# Side-chain changes in a minibinder against proteasome subunit beta

The starting design is a 63-residue minibinder that lays two helices and their connecting loop across a mostly helical patch of a commelinid proteasome subunit beta. All structures and binding effects described here come from computational prediction, not from experiment.

Target: MAWQQAMGSHAAGGSQAPPAAAAGGGETQRTQYPYVTGNSVIALKYKDGVIMASDTGASYGSTLRYKSVERIKAVGKHSLIGASGEFSDFQEILRYLDELTLSDHMWDDGNSLGPKEIHSYLTRVMYNRRNKFDPLWNSLVLGGVKKGPKGDEKYLGMVNMIGTHFEENHVATGFGNHLAIPILRDEWREDLTFEEAVKLIEKCLLVLLYRDRSSINKFQIAKITTEGSTIYPPYSLKTYWGFSHFENPAQGAVGSW

Starting design: PSEKEIEKMIEVESLREVARQLRDHPLEDPEQSKELWRILYRTLKKMGALDEEFLRDYRRYVQ

Here is the predicted structure of the unmutated complex.
């Protein structure tokens, strides 16, 4: 388990169909292009919908390359998607979703795509690409709310690069599976208010900052309700500000944020 | 051990590592540090994974 590295973060061997040993030899890890990856996404259902959070960092290996990368996006009127892993592959997924939502609009079927349909679509995409040995190197979190005959239907699902998928009341990717899920398992309630859900997800983000060396103290939180989605501006938890001063008090700019 | 048992072991070790990091590099605000200690305590307790090192540190920094 300890290998949380996107081993595919360097692995472009699939395009050549070489023997597995040759692809694992390492020399191809850098021949195709740099791999830029995003960290954990955390999401949970709350009283009025779904809340989702991630930092805004993107790294090449252990080096922080970008600090203001948005990894949570709205999908149609009813859904949010969050992604960890290869950022360029996430951009590819967003193009697929743009085509899907444009096609849905043009068909004028009276029903806009809901989060369940988008999750199913993404699952097929991830599975098909894996089967062609050209996987999209992501774990995706898909959340949303759509009105139904018995009231609002909240949906929260995950799908990873090999097509493993599931629905839950709370999900996390990457190190979040080990650090956030145990906290959520204990503290999550169906009737959390937005404010309570934000506090809970911030506890998870704080724990991640201590263990995940790739995490940065610059986060976005987004929510999706029957009123639509809101992706809030990036902000920092006040927890690391003092540490930055102690490590480089004269630097002030504690640069990465 | 089953996949679930392995996953739990990794969760426990990861949370214990956070506790060691918090011990060595506490948050600037002592009340925020205590809150994080309480989160770790509650979570590890629910998992049946409190150990002597954690409890020793917890008592020192929360009391």
């Amino acid at each position: 388990m300890a290998w949380q590295q996107a081993m595919g973060s360097h692995a472009a061997g699939g395009s050549q169909a070489p023997p597995a040993a040759a692809a694992g030899g390492g020399e191809t890890q850098r021949t195709q292009y740099p791999y830029v990856t995003g960290n954990s996404v955390i999401a949970l259902k709350y009283k009025d919908g779904v809340i989702m959070a991630s930092d805004t960092g993107a790294s090449y290996g252990s080096t922080l390359r970008y600090k203001s990368v948005e990894r949570i996006k709205a999908v149609g009127k009813h859904s949010l998607i969050g992604a960890s892993g290869e950022f360029s592959d996430f951009q590819e997924i967003l193009r697929y979703l743009d085509e899907l939502t444009l096609s849905d609009h043009m068909w004028d079927d009276g029903n806009s795509l809901g989060p369940k349909e988008i999750h199913s679509y993404l699952t097929r995409v991830m599975y098909n690409r894996r089967n062609k040995f050209d996987p999209l190197w992501n774990s995706l979190v898909l959340g949303g709310v759509k009105k139904g005959p018995k009231g609002d239907e909240k949906y929260l699902g995950m799908v990873n690069m090999i097509g493993t998928h599931f629905e839950e009341n709370h999900v996390a990717t990457g190190f979040g599976n080990h650090l956030a899920i145990p906290i959520l398992r204990d503290e999550w309630r169906e009737d959390l208010t937005f404010e309570e859900a934000v506090k809970l997800i911030e506890k998870c983000l704080l724990v991640l900052l201590y263990r995940d060396r790739s995490s940065i103290n610059k986060f976005q939180i987004a929510k999706i309700t029957t009123e639509g989605s809101t992706i809030y501006p990036p902000y920092s938890l006040k927890t690391y500000w003092g540490f930055s001063h102690f490590e480089n008090p004269a630097q002030g700019a504690v640069g990465s944020w | 051990p089953s996949e679930k048992e392995i996953e739990k072991m990794i969760e426990v070790e990861s949370l214990r590592e956070v506790a060691r990091q918090l011990r060595d590099h506490p948050l600037e605000d002592p009340e925020q540090s205590k809150e994080l200690w309480r989160i770790l305590y509650r979570t590890l307790k629910k998992m049946g994974a409190l150990d002597e090192e954690f409890l020793r540190d917890y008592r020192r920094y929360v009391q």

Binder helix 1 runs from target H178 and P182 to Y210 and R211. Binder Q21, L22, L27 and L36 gather around the Y210 ring, while helix 2 covers target I183 and forms salt bridges with D186 and K203.

## V18->W and H25->A

With V18->W and H25->A present, the binder's hold is predicted to loosen sharply, and no reliable pose emerges. Binder V18 originally rests against target V207 and R211, where tryptophan may be too bulky. H25 makes a backbone hydrogen bond with target Y210, and its replacement may also contribute.

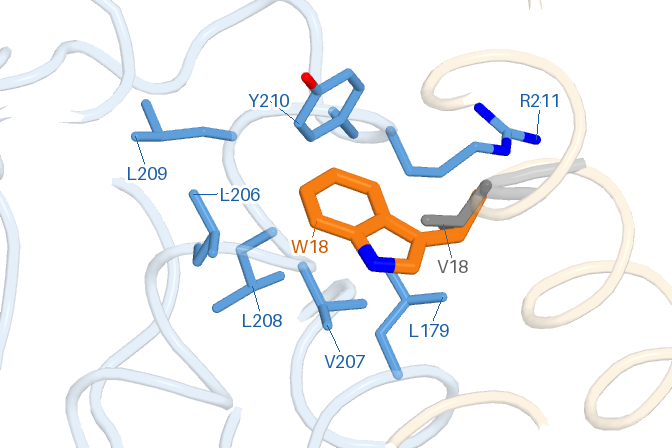
V18->W overlaid on the earlier pose near target V207, Y210 and R211, with the old side chain gray, the new one orange and the target blue. The close-ups each come from a single predicted structure, whose polar contacts are dashed; the description keeps to bonds found in a majority of the models.

## S14->L and K46->H

In the S14->L, K46->H candidate, predicted recognition is far poorer than in the starting design, with no settled placement. Leucine may crowd target L179, which the small serine touches, while histidine probably suits acidic target D186 less well than lysine does.

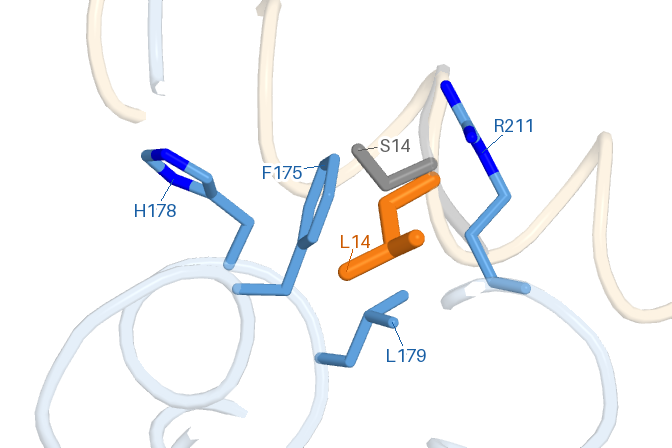
S14->L overlaid on the earlier pose near target H178 and L179.

## S14->Y and T43->V

The S14->Y and T43->V changes greatly reduce predicted affinity and leave the pose uncertain. Tyrosine may not fit beside target L179. Valine matches the shape of T43, which lies against target P182 and I183, but lacks its hydroxyl.

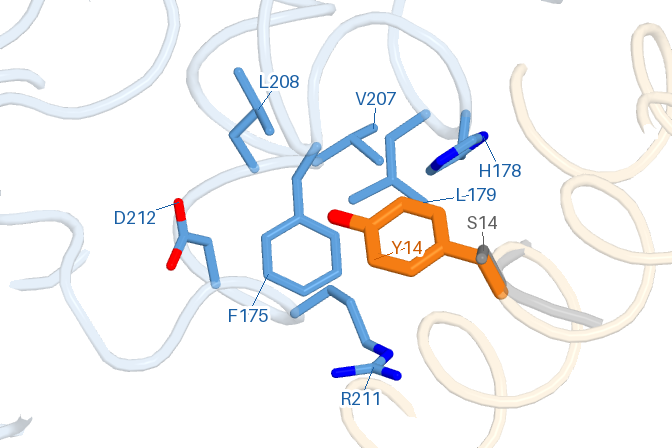
S14->Y overlaid on the earlier pose near target F175, L179 and R211.

## L36->V and T43->I

For L36->V with T43->I, the prediction is much weaker binding, without a dependable pose. Shortening L36 could withdraw support from target Y210, while isoleucine adds bulk against target P182 and I183.

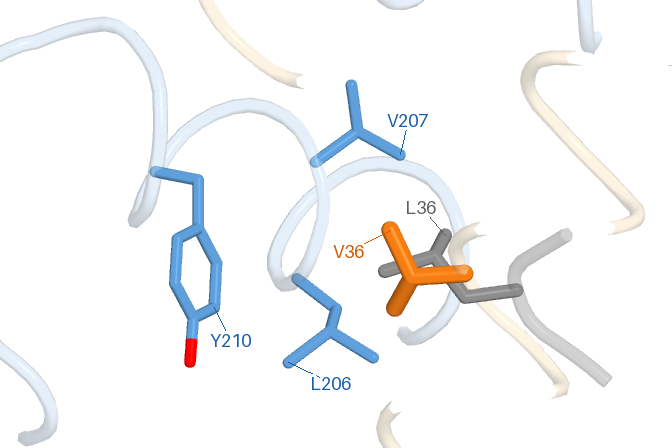
L36->V beside target L206, V207 and Y210.

## I10->A and V18->I

Given I10->A and V18->I, the binder's grip is expected to slacken greatly, and its position is unresolved. Alanine trims the side chain that meets target H178, and isoleucine may overfill the space beside target V207 and R211.

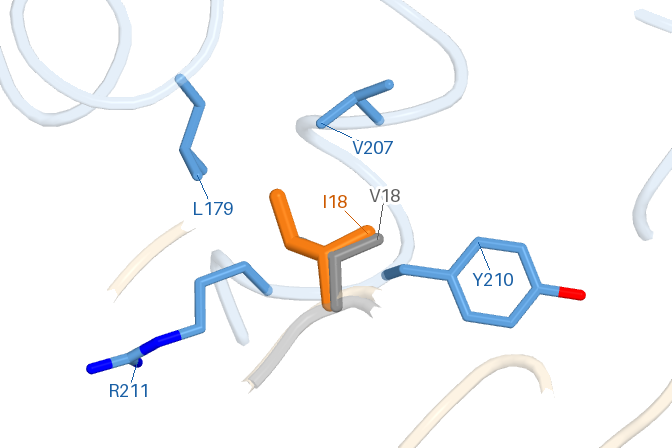
V18->I overlaid on the earlier pose near target V207 and R211.

## E11->Q and H25->E

In the E11->Q, H25->E candidate, computed recognition is greatly improved over the starting design. Q11 stays against target H178 and P182, trades the salt bridge with R185 for a hydrogen bond, and adds a bond to the N177 backbone. Its amide can donate hydrogen bonds, which a carboxylate cannot. E25 keeps the backbone bond with target Y210, pairs its negative charge with R213 and touches S244.

Elsewhere, binder E17 gains a salt bridge with target R211 and binder Q21 gains backbone hydrogen bonding with target Y210, while S14 and V18 ease away from target L179 and V207, respectively. Neither change can be credited alone, and both are carried forward.

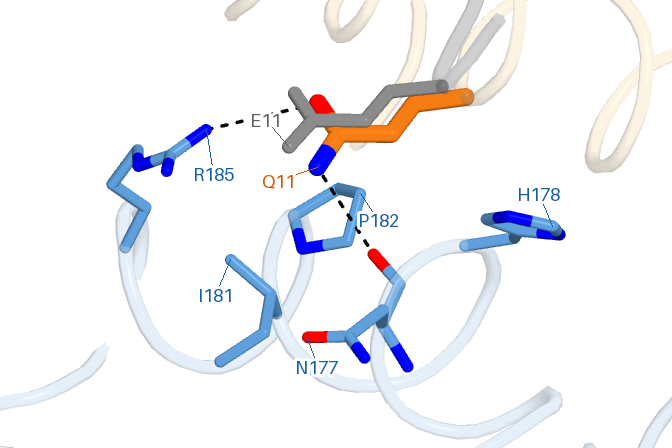
E11->Q beside target N177, H178, P182 and R185.

## S14->T and I39->V

The S14->T and I39->V changes put predicted affinity far below that of the best design so far, with no clear pose. Valine may pack less fully than I39 against target I183, K203 and V207. S14 only grazes the target, though a branched threonine could disturb its helix.

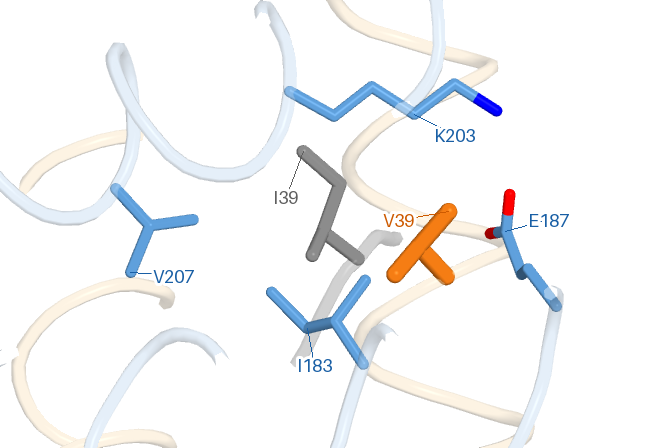
I39->V beside target I183, K203 and V207.

## E17->L and E25->F

For E17->L with E25->F, the computed result is a large loss of binding and an undefined placement. The glutamates form salt bridges with target R211 and R213, respectively, so hydrophobic replacements probably leave those arginines without partners.

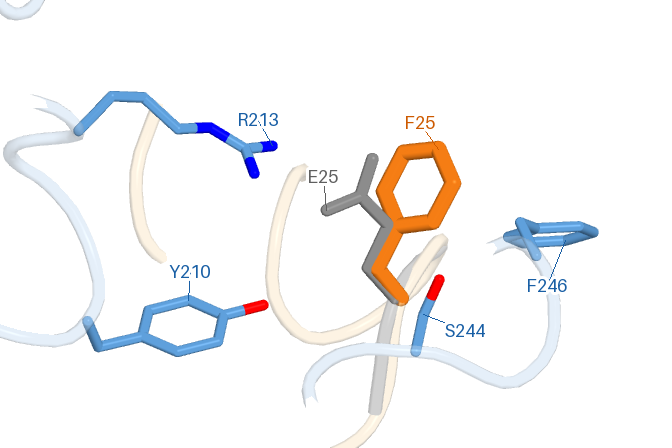
E25->F overlaid on the earlier pose near target Y210, R213 and S244.

## L15->Y and I39->Y

With L15->Y and I39->Y in place, the modelled hold loosens severely, and no trustworthy pose remains. L15 sits against target P182 and I39 against I183, K203 and V207, close packing that may leave no room for aromatic rings.

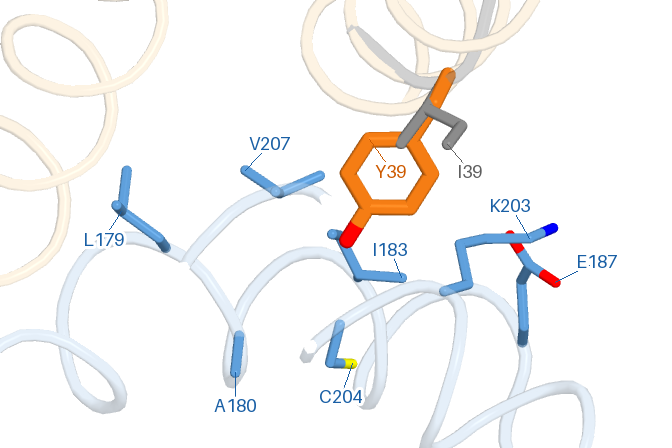
I39->Y overlaid on the earlier pose near target I183, K203 and V207.

## Q11->Y and V18->T

In the Q11->Y, V18->T candidate, predicted recognition is far poorer than in the best design so far, and the pose is indeterminate. Tyrosine is unlikely to reproduce glutamine's bonds to target N177 and R185. Threonine brings a hydroxyl to where valine meets target L179, Y210 and R211.

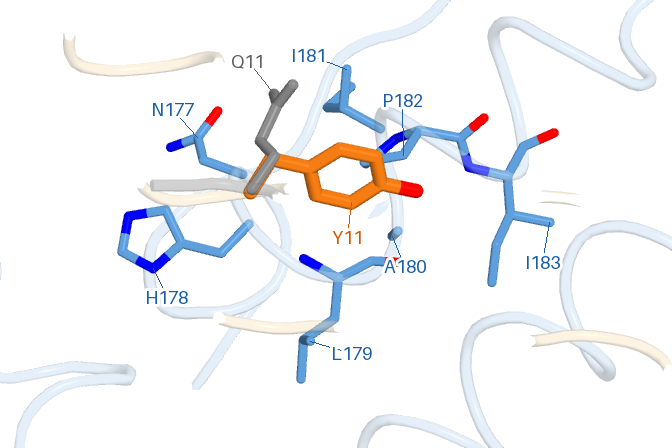
Q11->Y overlaid on the earlier pose near target N177, H178 and P182.

## E7->S and L27->M

The E7->S and L27->M changes enhance predicted affinity, and both are carried forward. S7 gives up a salt bridge with target R185 and makes no lasting contact. M27 stays on target Y210 but loses leucine's contact with W241. These losses do not explain the gain.

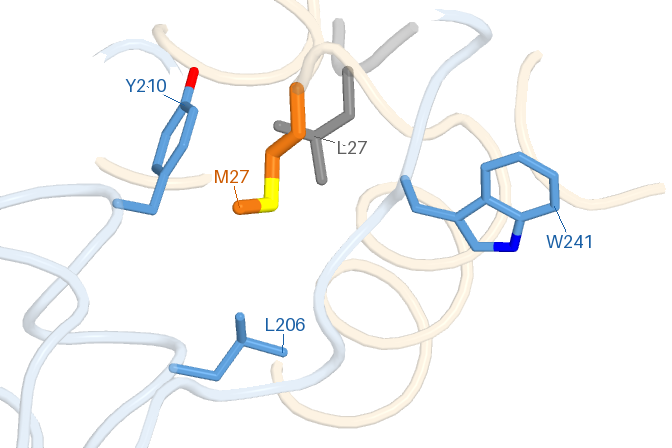
L27->M beside target L206, Y210 and W241.

## L36->F and K46->R

For L36->F with K46->R, the prediction is far weaker binding than for the best design so far, in a different pose. L36 lies against target V207 and Y210, and K46 against D186. In the candidate, F36 instead meets target S120, Y121 and R124, and R46 pairs with E99. The move suggests that the original site accommodates one or both larger side chains poorly.

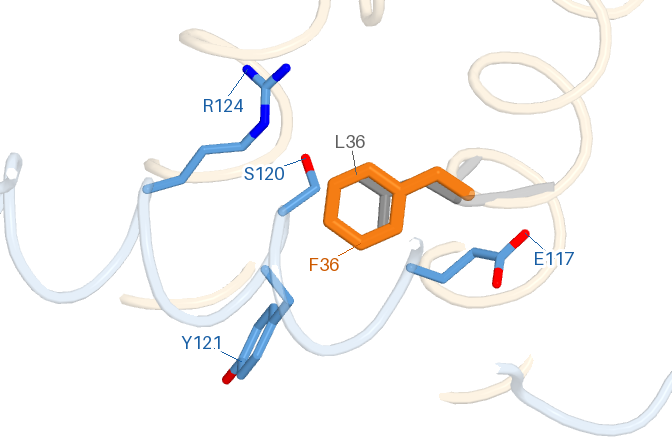
L36->F near target S120, Y121 and R124, with the previous binder superimposed.

## Q11->R and Q21->M

Once Q11->R and Q21->M are introduced, the predicted hold weakens greatly, with no convincing placement. Arginine may be repelled by target R185, to which Q11 hydrogen-bonds. Methionine could also disturb the packing and backbone bond that Q21 makes with target Y210.

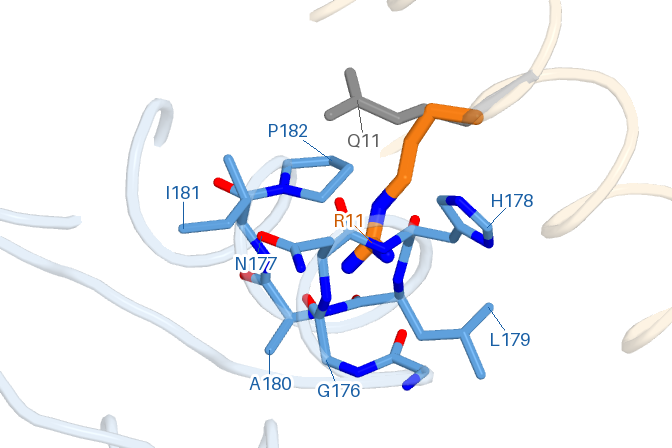
Q11->R overlaid on the earlier pose near target N177, H178 and P182.

## Q11->M and R42->V

In the Q11->M, R42->V candidate, modelled recognition is poorer than in the best design so far. M11 lies against target H178, I181 and P182 but loses the hydrogen bonds to N177 and R185. V42 merely brushes target D186, whereas arginine forms salt bridges with D186 and E187. Either polar loss could account for the decline.

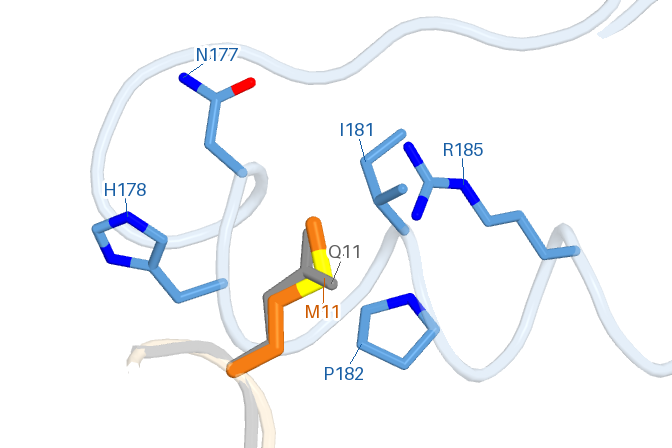
Q11->M beside target H178, I181, P182 and R185.

## Q11->Y and L15->I

The Q11->Y and L15->I changes sharply reduce computed affinity and relocate the binder. Y11 meets target Y96 and E99, and I15 has no stable partner. Losing glutamine's hydrogen bonds, or leucine's fit against target L179 and P182, plausibly undermines the earlier pose.

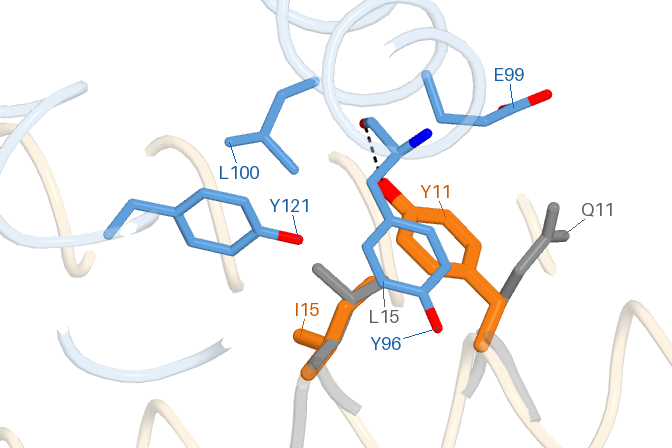
Q11->Y and L15->I with target Y96, E99 and L100, and the previous binder superimposed.

## Q11->E and R16->Q

For Q11->E with R16->Q, predicted binding is much weaker and the pose is in doubt. Glutamate cannot donate a hydrogen bond to the target N177 backbone, consistent with a preference for glutamine. R16 has no persistent target contact, although an indirect effect is possible.

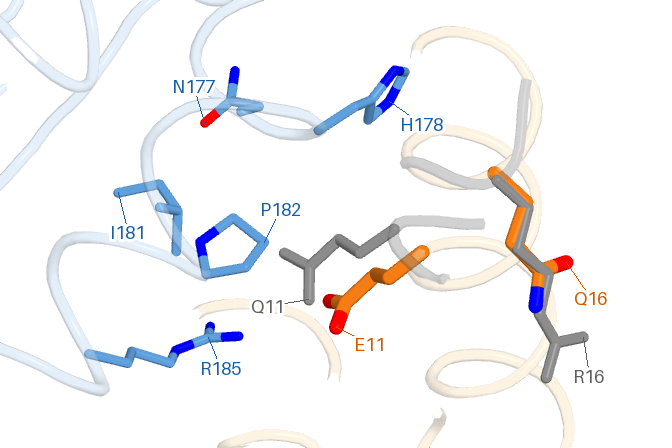
Q11->E and R16->Q with target N177, H178 and R185.

## I10->A and Q32->M

With I10->A and Q32->M present, the binder's hold is expected to stay about the same, and neither change is kept. A10 retains little of isoleucine's contact with target H178, while position 32 shifts from target L206 to L237. Alanine's tolerance here suggests that V18->I drives the earlier predicted loss, though the backgrounds differ.

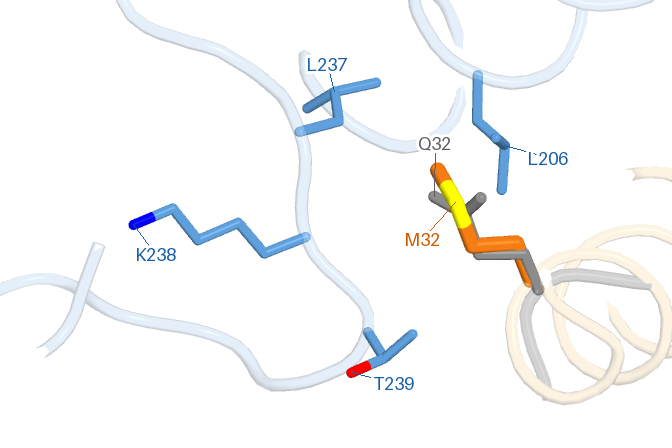
Q32->M beside target L206 and L237.

## The final design and what the target favors

The best design overall carries E7->S, E11->Q, H25->E and L27->M. It is predicted to bind far better than the start, with a confidently modelled interface.

Final design: PSEKEISKMIQVESLREVARQLRDEPMEDPEQSKELWRILYRTLKKMGALDEEFLRDYRRYVQ

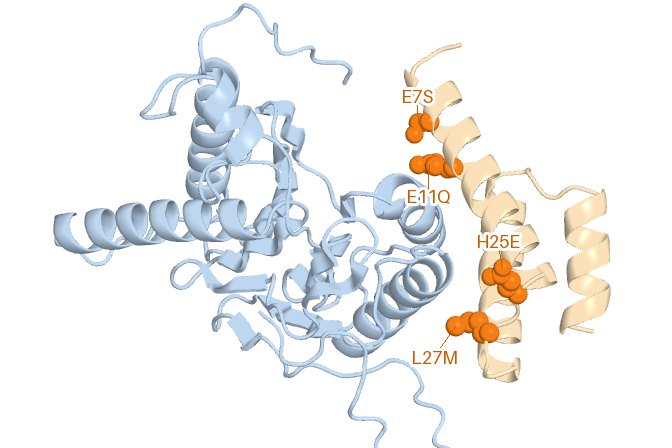
The final complex, with the target pale blue, the binder pale orange and the changed side chains as orange spheres.

The predictions favor glutamine at binder position 11, hydrogen-bonded to target N177 and R185, and a cluster of Q21, L22, E25, M27 and L36 around target Y210. Between these sites, they favor the aliphatic L15, V18 and I39, together with T43, along a surface that includes target L179, P182 and I183. Basic R42 and K46 suit the acidic patch at target D186 and E187.

The predictions argue against enlarging binder S14, resizing the aliphatic core or adding aromatic rings to it, replacing Q11, and putting hydrophobic residues at positions 17, 25 and 42, which face charged groups. Because the changes come in pairs, each single-position preference remains an inference.